# Swapping side chains in an antibody against a DUF2922 protein

The surface this antibody covers on its target, a DUF2922 domain-containing protein from Carnobacteriaceae, combines one face of a helix, neighbouring strands and a long loop rich in methionine and phenylalanine. Much of it is hydrophobic, with a few acidic side chains and an arginine mixed in.

Target sequence: MSKKLEMQFITEEGKNRVIAVDQPKENLTASTVQTAMETIIAQDMFTMDGYKVFSSIKGARYVTRTVEDILEAE

Starting antibody Fv: VH: EVQLVQSGAEVKKPGESLKISCKGSGYTGTRLFIGWVRQMPGKGLEWMGIIDVEDSIKRYSPSFQGQVTISADKSITTAYLQWSSLKASDTAMYYCARLKINLTGFFYDLWGQGTLVTVSS VL: DIVMTQTPLSSPVTLGQPASISCRSSQSLLLKPGVYLLSWLQQRPGQPPRLLIYEASNRESGVPDRFSGSGAGTDFTLKISRVEAEDVGVYYCMQENKLPVTFGGGTKVEIK

The two are predicted to dock like this:
């Protein structure tokens, strides 16, 4: 069982860029996540090779991955 | 759990090349940003630059631009710091650090054990 | 570049007593209301740096609650409420508000 929070950004070139946070706090509000993402966008460090790595917010979501094994060799 | 494991200590002569490594051990699925920090003997800390290991895009401190090369190999979750021609003044401890990005902010939360580079004739 | 000035350079402290370390930046570290991009690091003798405090006042996971950070604008403080033997080392402030990332000169905490 693996749960992640995906913070989805758009680059200056219009491409998707995603930061996944492992083991996120539960029940985060949109405001809390937006503030975190705006902090990242504002950070000068993320201008790399002449491009902003994070230019605007696309969205954010919880993503849960589950695995159900059908066959295991012993 | 993620660890940053750096390559071993190096003893070199001026003019030699060197490439040291920082490997994210235990890493799965989390985007990895690695910064490099120099600590000269008995001195404080100096930020050298940062790399996004996934895309190999990078940013240098102006003080180190053109002096070193930062690179990465995403297939083994490894960042590199490289000199084409070492100087005695490059003698220092070199740390890598992960820039953690989470909901409360971002900060260098995980530091490698350091790689001591000694350059002497 | 943002210059980070730490005081004192050395802080000898009696075991169990408080220690206080000051860091001043040449420019405001305010990124947006309520957010200052300043971290405190601990470097024990012979060890790599370790994150204690991020965003001026947030304690990193696993850091004892005797460590606290405060401050705003250009003036920041790290406090150790009761110094223990394991707290010996050099403490650095670090700003990420404007590149290049810069560090204070360090404050050596030692037991007298």
């Amino acid at each position: 069982m693996s749960k992640k929070l995906e913070m989805q950004f758009i680059t200056e070139e219009g491409k998707n860029r995603v930061i996944a946070v492992d083991q996120p706090k539960e029940n985060l509000t949109a405001s809390t996540v937006q503030t975190a993402m705006e902090t990242i966008i504002a950070q000068d460090m993320f201008t790399m090779d002449g491009y902003k790595v994070f230019s605007s917010i696309k969205g954010a979501r919880y993503v849960t991955r589950t695995v159900e094994d059908i066959l295991e060799a012993e | 759990e993620v660890q940053l494991v750096q390559s071993g200590a190096e003893v070199k002569k001026p003019g030699e090349s060197l490439k040291i490594s920082c490997k994210g051990s235990g890493y799965t699925g989390t985007r990895l940003f690695i910064g490099w920090v120099r600590q000269m003997p008995g001195k404080g800390l100096e930020w050298m630059g940062i790399i996004d290991v996934e895309d190999s895009i990078k940013r240098y401190s102006p003080s180190f631009q053109g002096q070193v090369t930062i690179s990465a190999d995403k297939s083994i979750t490894t960042a590199y710091l490289q000199w084409s021609s070492l100087k005695a003044s490059d003698t220092a401890m070199y740390y890598c650090a992960r820039l953690k990005i989470n909901l409360t902010g971002f900060f260098y939360d995980l530091w490698g054990q350091g790689t001591l580079v000694t350059v002497s004739s | 570049d943002i210059v980070m000035t730490q005081t004192p350079l050395s802080s000898p402290v009696t075991l169990g007593q408080p220690a206080s370390i000051s860091c001043r930046s040449s420019q405001s570290l305010l990124l947006k209301p309520g957010v200052y991009l300043l971290s405190w690091l601990q470097q024990r003798p012979g060890q790599p740096p370790r994150l204690l405090i991020y965003e001026a006042s947030n304690r990193e996971s696993g850091v004892p609650d005797r460590f606290s950070g405060s401050g705003a604008g250009t003036d920041f403080t790290l406090k150790i409420s009761r110094v223990e033997a394991e707290d010996v080392g050099v403490y650095y402030c670090m700003q990420e508000n404007k590149l290049p990332v810069t560090f204070g000169g360090g404050t050596k905490v030692e037991i007298k």

HC and LC mark the antibody's heavy and light chains, each numbered sequentially. All structures and binding changes described here are computed predictions, and none was measured.

In the starting model, HC Phe33, Ile50 and Ile57 lay against the target's long loop around Met48. The third HC loop reached across the helix and strands, while HC Asp52 and Asp55 paired with target Arg17.

## HC Arg59 to Asn

With this swap, the antibody was predicted to bind about as well as the start. Arginine had formed a salt bridge with target Asp44 and hydrogen bonds to the backbone of Asp44 and Thr47. Asparagine bonded to the Met45 backbone instead, and LC Leu37 met target Gln43, perhaps offsetting the loss. The swap was not kept.

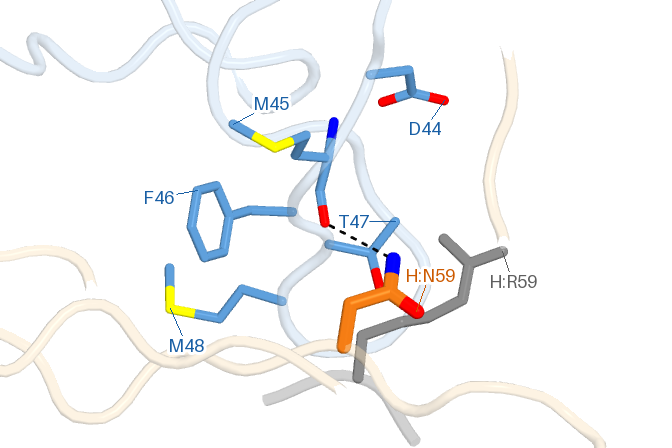
HC Arg59 (gray) to Asn (orange), with target residues Asp44 through Met48 in blue. These views use one predicted model apiece and draw its polar contacts as dashes; the discussion ignores those that don't recur across predictions.

## HC Leu103 to Asn

Following this swap, the modelled complex was less stable. Leucine, in the third HC loop, had rested against target Leu5, Leu28 and Ala36. The variant could not be placed reliably, so its contacts offered no explanation.

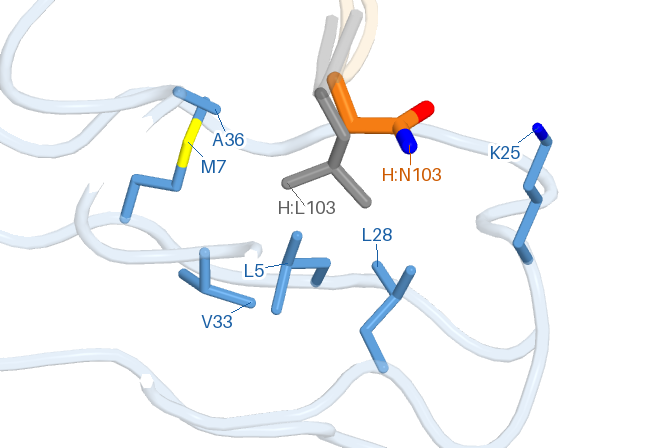
HC Leu103 to Asn, near target Leu5, Leu28 and Ala36.

## LC Lys32 to Ile

Predicted binding was weaker than for the start, still the best design so far. This lysine in the first LC loop had only grazed Thr35 and Thr39 on the target helix. The variant's position was uncertain, leaving the cause open.

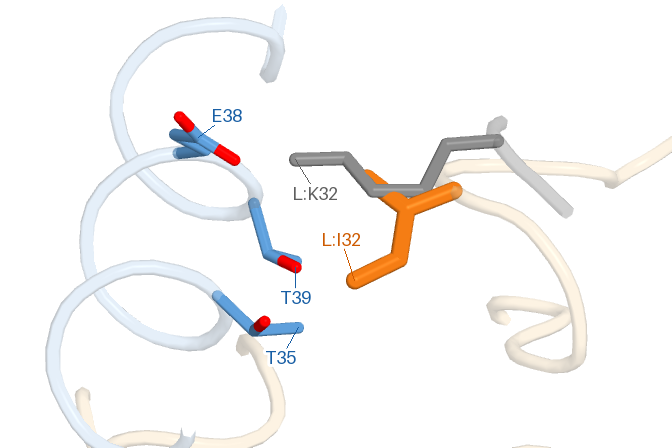
LC Lys32 to Ile, overlaid on the earlier design's pose beside target Thr35, Glu38 and Thr39.

## HC Asp55 to Lys

With this charge reversal, the antibody ended up binding worse in the model. Aspartate had made a salt bridge with target Arg17. No dependable structure emerged for lysine, but repulsion between two positive side chains is a plausible cause.

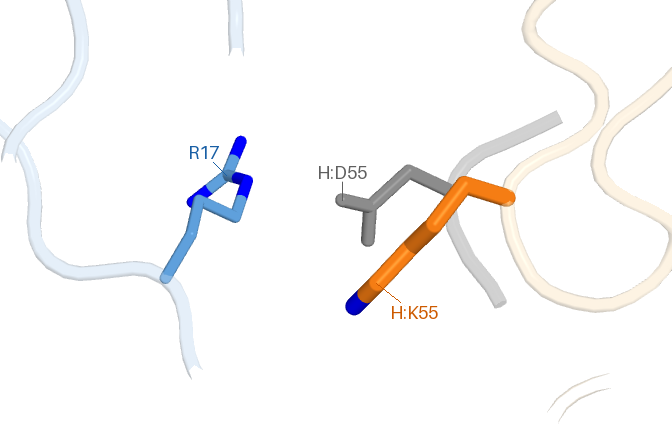
HC Asp55 to Lys, beside target Arg17.

## HC Thr30 to Leu and HC Leu103 to Val

After these swaps, the computed complex was about equally stable, and neither was kept. HC Leu30 lost threonine's hydrogen bond to target Asp22. The shorter HC Val103 still reached target Leu28 but left Leu5 and Ala36, suggesting that the lost contacts mattered little.

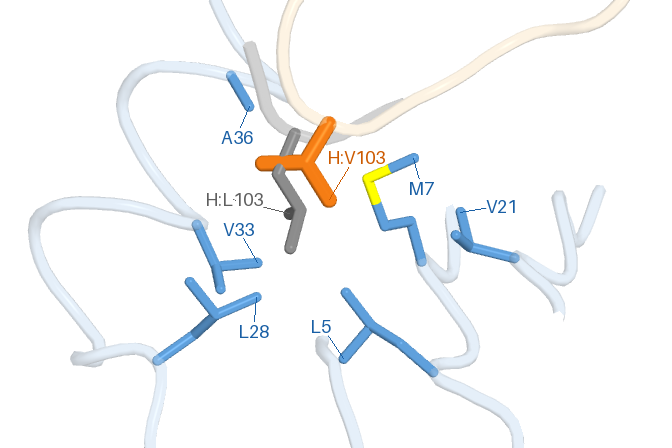
HC Leu103 to Val, among target Leu5, Leu28 and Ala36.

## HC Thr30 to Asn

Expected binding strength was level with the start, which remained the best design so far. Asparagine gave up the hydrogen bond to target Asp22 and merely brushed that residue and Ala20. Again, the bond looked dispensable.

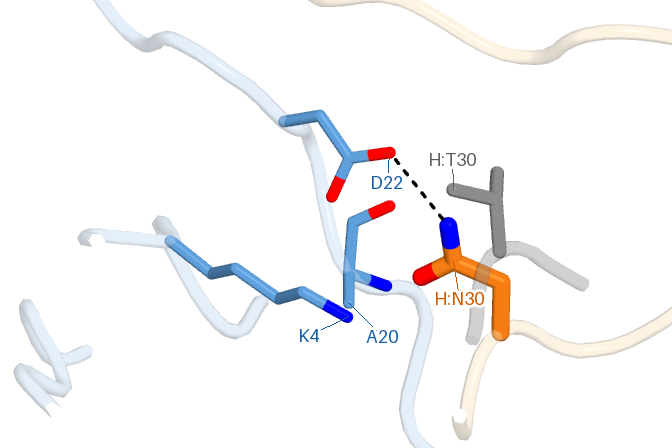
HC Thr30 to Asn, near target Lys4, Ala20 and Asp22.

## HC Ile57 to Arg

Here the antibody was predicted to bind far better. Isoleucine, in the second HC loop, had leaned on target Met48. Arginine kept that contact, extended along Asp49 and Tyr51, and formed a salt bridge with Glu13. Its long stem and charged tip probably suited this mixed oily and acidic patch, although the bridge from HC Asp55 to target Arg17 was lost. This became the best design so far.

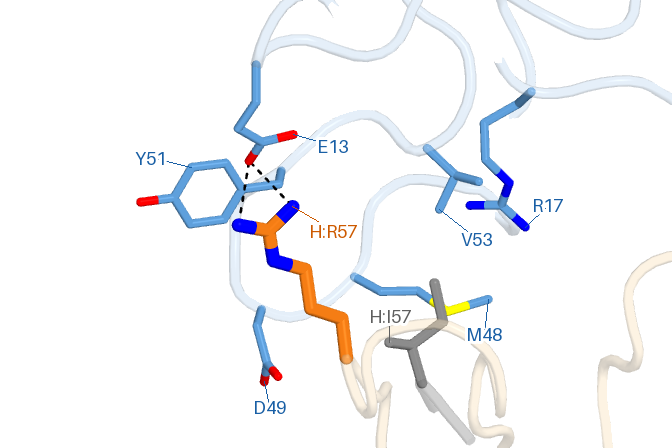
HC Ile57 to Arg, with target Glu13, Met48, Asp49 and Tyr51.

## HC Arg57 to Ser

Following this swap, the predicted complex was less stable than with arginine. Serine touched target Met48 but lost Glu13, Asp49 and Tyr51, presumably lacking the reach and charge. The antibody also shifted, taking HC Phe33 and Ile50 off target Met48.

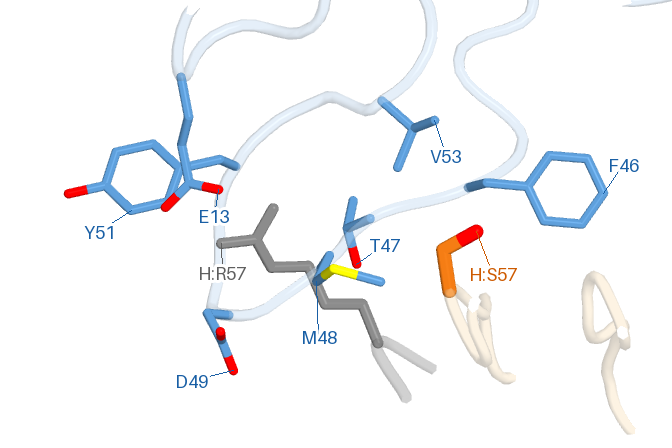
HC Arg57 to Ser, with target Glu13, Met48, Asp49 and Tyr51.

## HC Ile51 to Phe and LC Lys32 to Leu

Computed binding strength fell below that of the best design so far. HC Ile51 had skimmed target Met48, whereas phenylalanine found no consistent partner. LC Leu32 settled more closely on target Thr39, and HC Asp55 regained its salt bridge. These contacts did not explain the decline, and neither swap could be blamed alone.

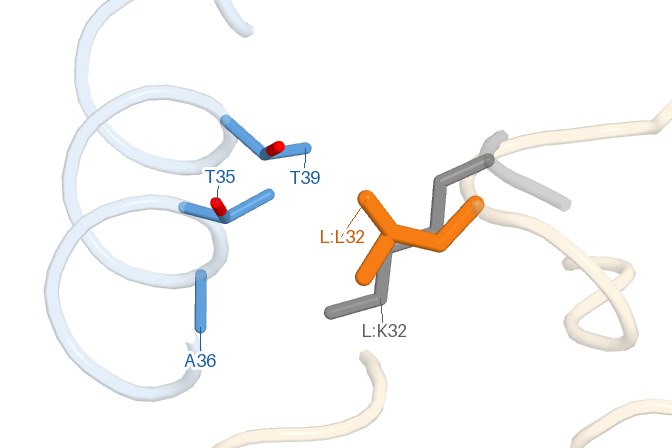
LC Lys32 to Leu, beside target Thr35, Ala36 and Thr39.

## HC Leu103 to Met

With methionine, the modelled antibody bound about as well as before. Leucine had contacted target Leu5 in the best design so far, and methionine added Val21, Leu28, Val33 and Ala36. Covering more hydrophobic surface brought no evident benefit, so leucine stayed.

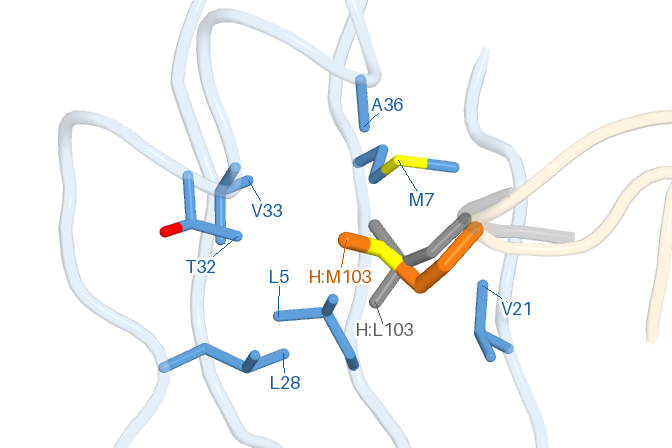
HC Leu103 to Met, among target Leu5, Val21, Leu28, Val33 and Ala36.

## HC Asn102 to Ile

After this swap, the complex was predicted to be more stable. Both side chains made only glancing contact with target Met7, Val21 and Ile40, so the contacts did not explain the gain. A nonpolar residue may simply sit more comfortably near those oily neighbours. HC Ile102 was carried forward alongside Arg57.

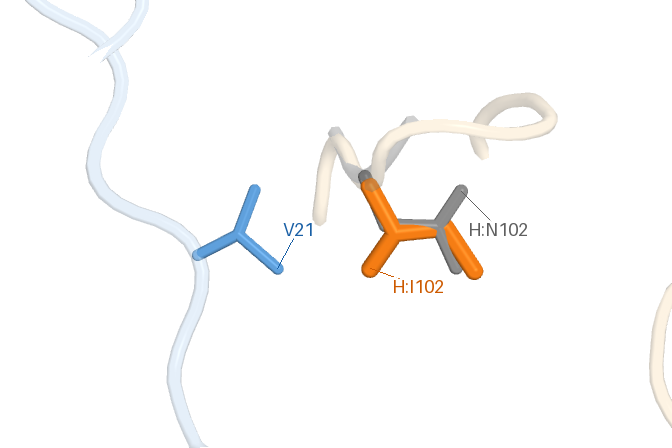
HC Asn102 to Ile, near target Val21.

## HC Asp52 to Tyr

Predicted binding was weaker than for the best design so far. Tyrosine lay against target Arg17, where aspartate had formed a salt bridge, and HC Phe33 lost touch with target Val53. Either the missing charge or the added bulk could have been responsible.

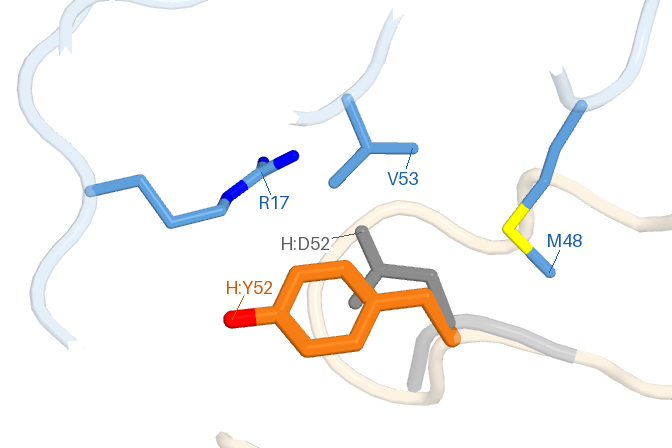
HC Asp52 to Tyr, with target Arg17, Met48 and Val53.

## HC Arg57 to Phe

This variant ended up binding far worse in the model. The ring met target Phe46, Met48 and Val53, but gave up the Glu13 salt bridge and the contacts with Asp49 and Tyr51. HC Phe33 and Ile50 also came off target Met48. Hydrophobic bulk apparently could not replace arginine's charged reach.

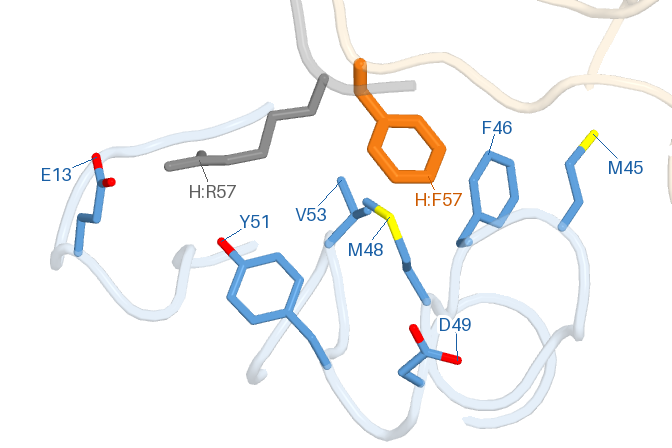
HC Arg57 to Phe, with target Glu13, Phe46, Met48 and Val53.

## HC Arg59 to Lys and LC Leu99 to Val

Following these swaps, the computed complex was more stable. Lysine preserved arginine's salt bridge and backbone hydrogen bonds while nestling against target Asp44 and Met45. Valine, like leucine, touched Met45. Elsewhere, HC Ile50 met target Met45 and LC Leu31 met target Gln43. The pair may have allowed a closer fit around the loop, though their contributions could not be separated. Both joined the best design so far.

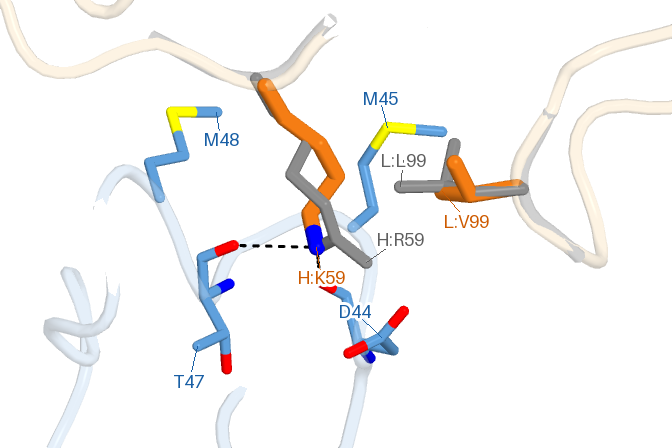
HC Arg59 to Lys and LC Leu99 to Val, around target Asp44, Met45 and Thr47.

## HC Phe106 to Trp

Expected binding strength was level with the best design so far. Tryptophan kept target Gln43 and Phe46 and traded Met45 for Ile40, while other contacts, including HC Ile101 with target Ile40, disappeared. The larger ring seemed only to redistribute the packing and was not adopted.

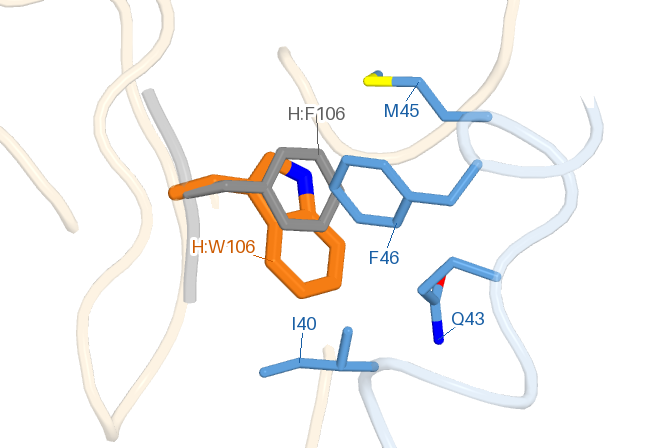
HC Phe106 to Trp, against target Ile40, Gln43, Met45 and Phe46.

## HC Leu103 to Asp

With aspartate, the antibody was predicted to bind about as well as before. The new side chain lay against target Leu5 and Met7 instead of Leu28 and Ala36, and HC Ile102 reached target Val21. Leucine stayed, but tolerance of a charge here argued against blaming the earlier asparagine result on polarity alone.

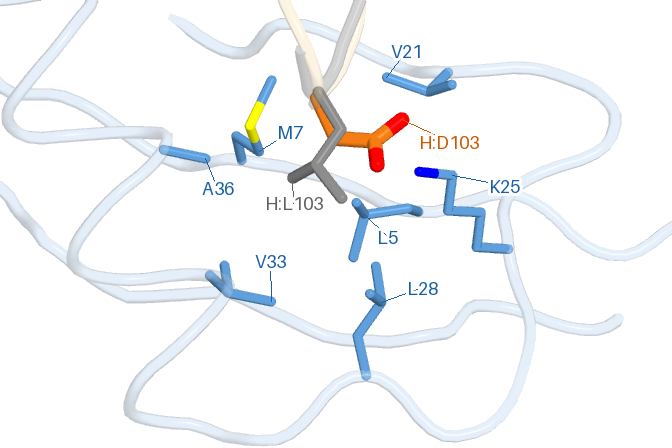
HC Leu103 to Asp, among target Leu5, Met7, Leu28 and Ala36.

## HC Arg31 to Ala and HC Lys59 to Arg

After these swaps, the modelled complex was about equally stable. Alanine removed a positive charge near target Arg17, along with most of the contact there. HC Arg59 retained the polar bonds to target Asp44 and Thr47 but lost lysine's close packing. The effects may have been small or may have cancelled, and neither swap was kept.

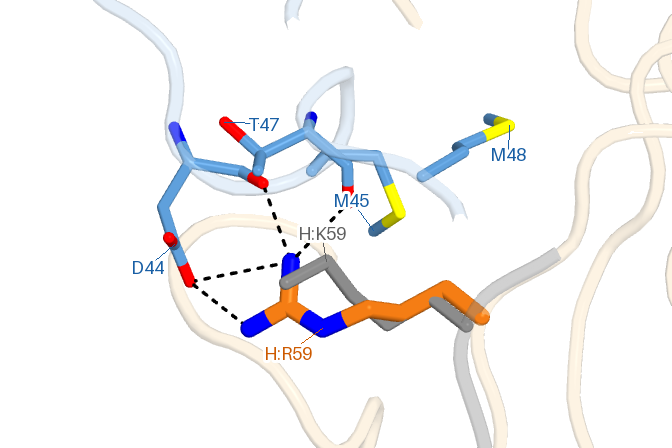
HC Lys59 to Arg, beside target Asp44, Met45 and Thr47.

## HC Phe33 to Trp and HC Phe106 to Val

Predicted binding was far weaker than for the best design so far. HC Trp33 kept the same target partners, Phe46, Met48, Val53 and Phe54, while HC Val106 lost Met45. HC Ile50 also left target Met48, and HC Arg57 left target Asp49. Crowding at one site, a gap at the other, or both could account for the drop.

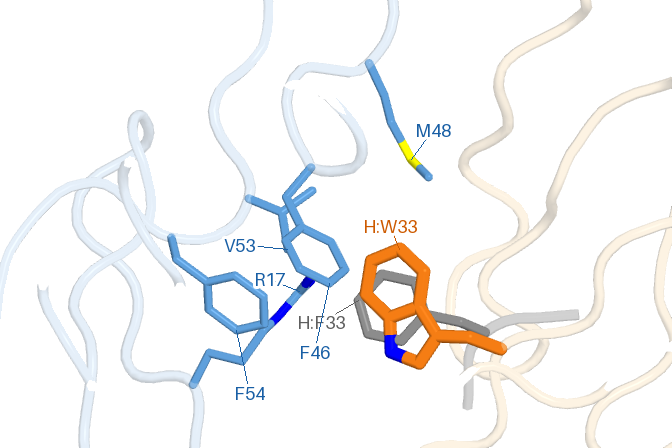
HC Phe33 to Trp, against target Phe46, Met48, Val53 and Phe54.

## The resulting design

The best design overall combined HC Ile57 to Arg, HC Arg59 to Lys, HC Asn102 to Ile and LC Leu99 to Val. It was predicted to bind far better than the start, with a confidently modelled interface.

Final sequences: VH: EVQLVQSGAEVKKPGESLKISCKGSGYTGTRLFIGWVRQMPGKGLEWMGIIDVEDSRKKYSPSFQGQVTISADKSITTAYLQWSSLKASDTAMYYCARLKIILTGFFYDLWGQGTLVTVSS VL: DIVMTQTPLSSPVTLGQPASISCRSSQSLLLKPGVYLLSWLQQRPGQPPRLLIYEASNRESGVPDRFSGSGAGTDFTLKISRVEAEDVGVYYCMQENKVPVTFGGGTKVEIK

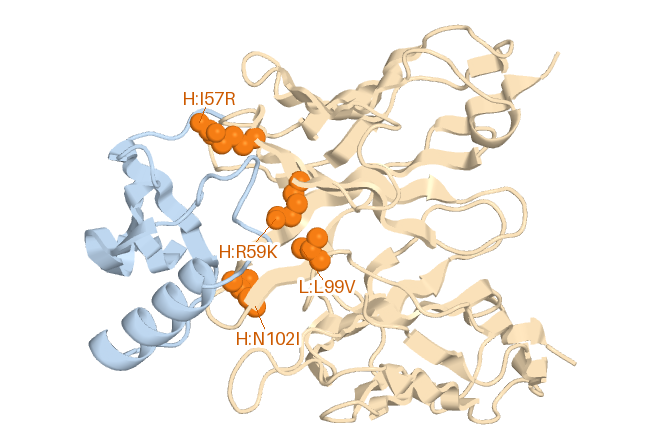
The whole final complex, with the target pale blue, the antibody pale orange and side chains that differ from the start as orange spheres.

## What this target wants from a binder

The predictions favor hydrophobic cover over target Met45, Phe46, Met48 and Phe54, supplied here by HC Phe33, Ile50, Leu99, Ile101 and Phe106. Around it, the clearest preference was for arginine at HC 57, long enough to lie along the target loop and pair with Glu13. The models also favored aspartates at HC 52 and 55 near target Arg17, isoleucine over asparagine at HC 102, and HC Lys59 together with LC Val99 around target Asp44 and Met45.

HC 30 and 103 were more forgiving, apart from asparagine at 103. The predictions argue against serine or phenylalanine at HC 57, lysine at HC 55, tyrosine at HC 52, isoleucine at LC 32, and enlarging HC Phe33 while shrinking HC Phe106.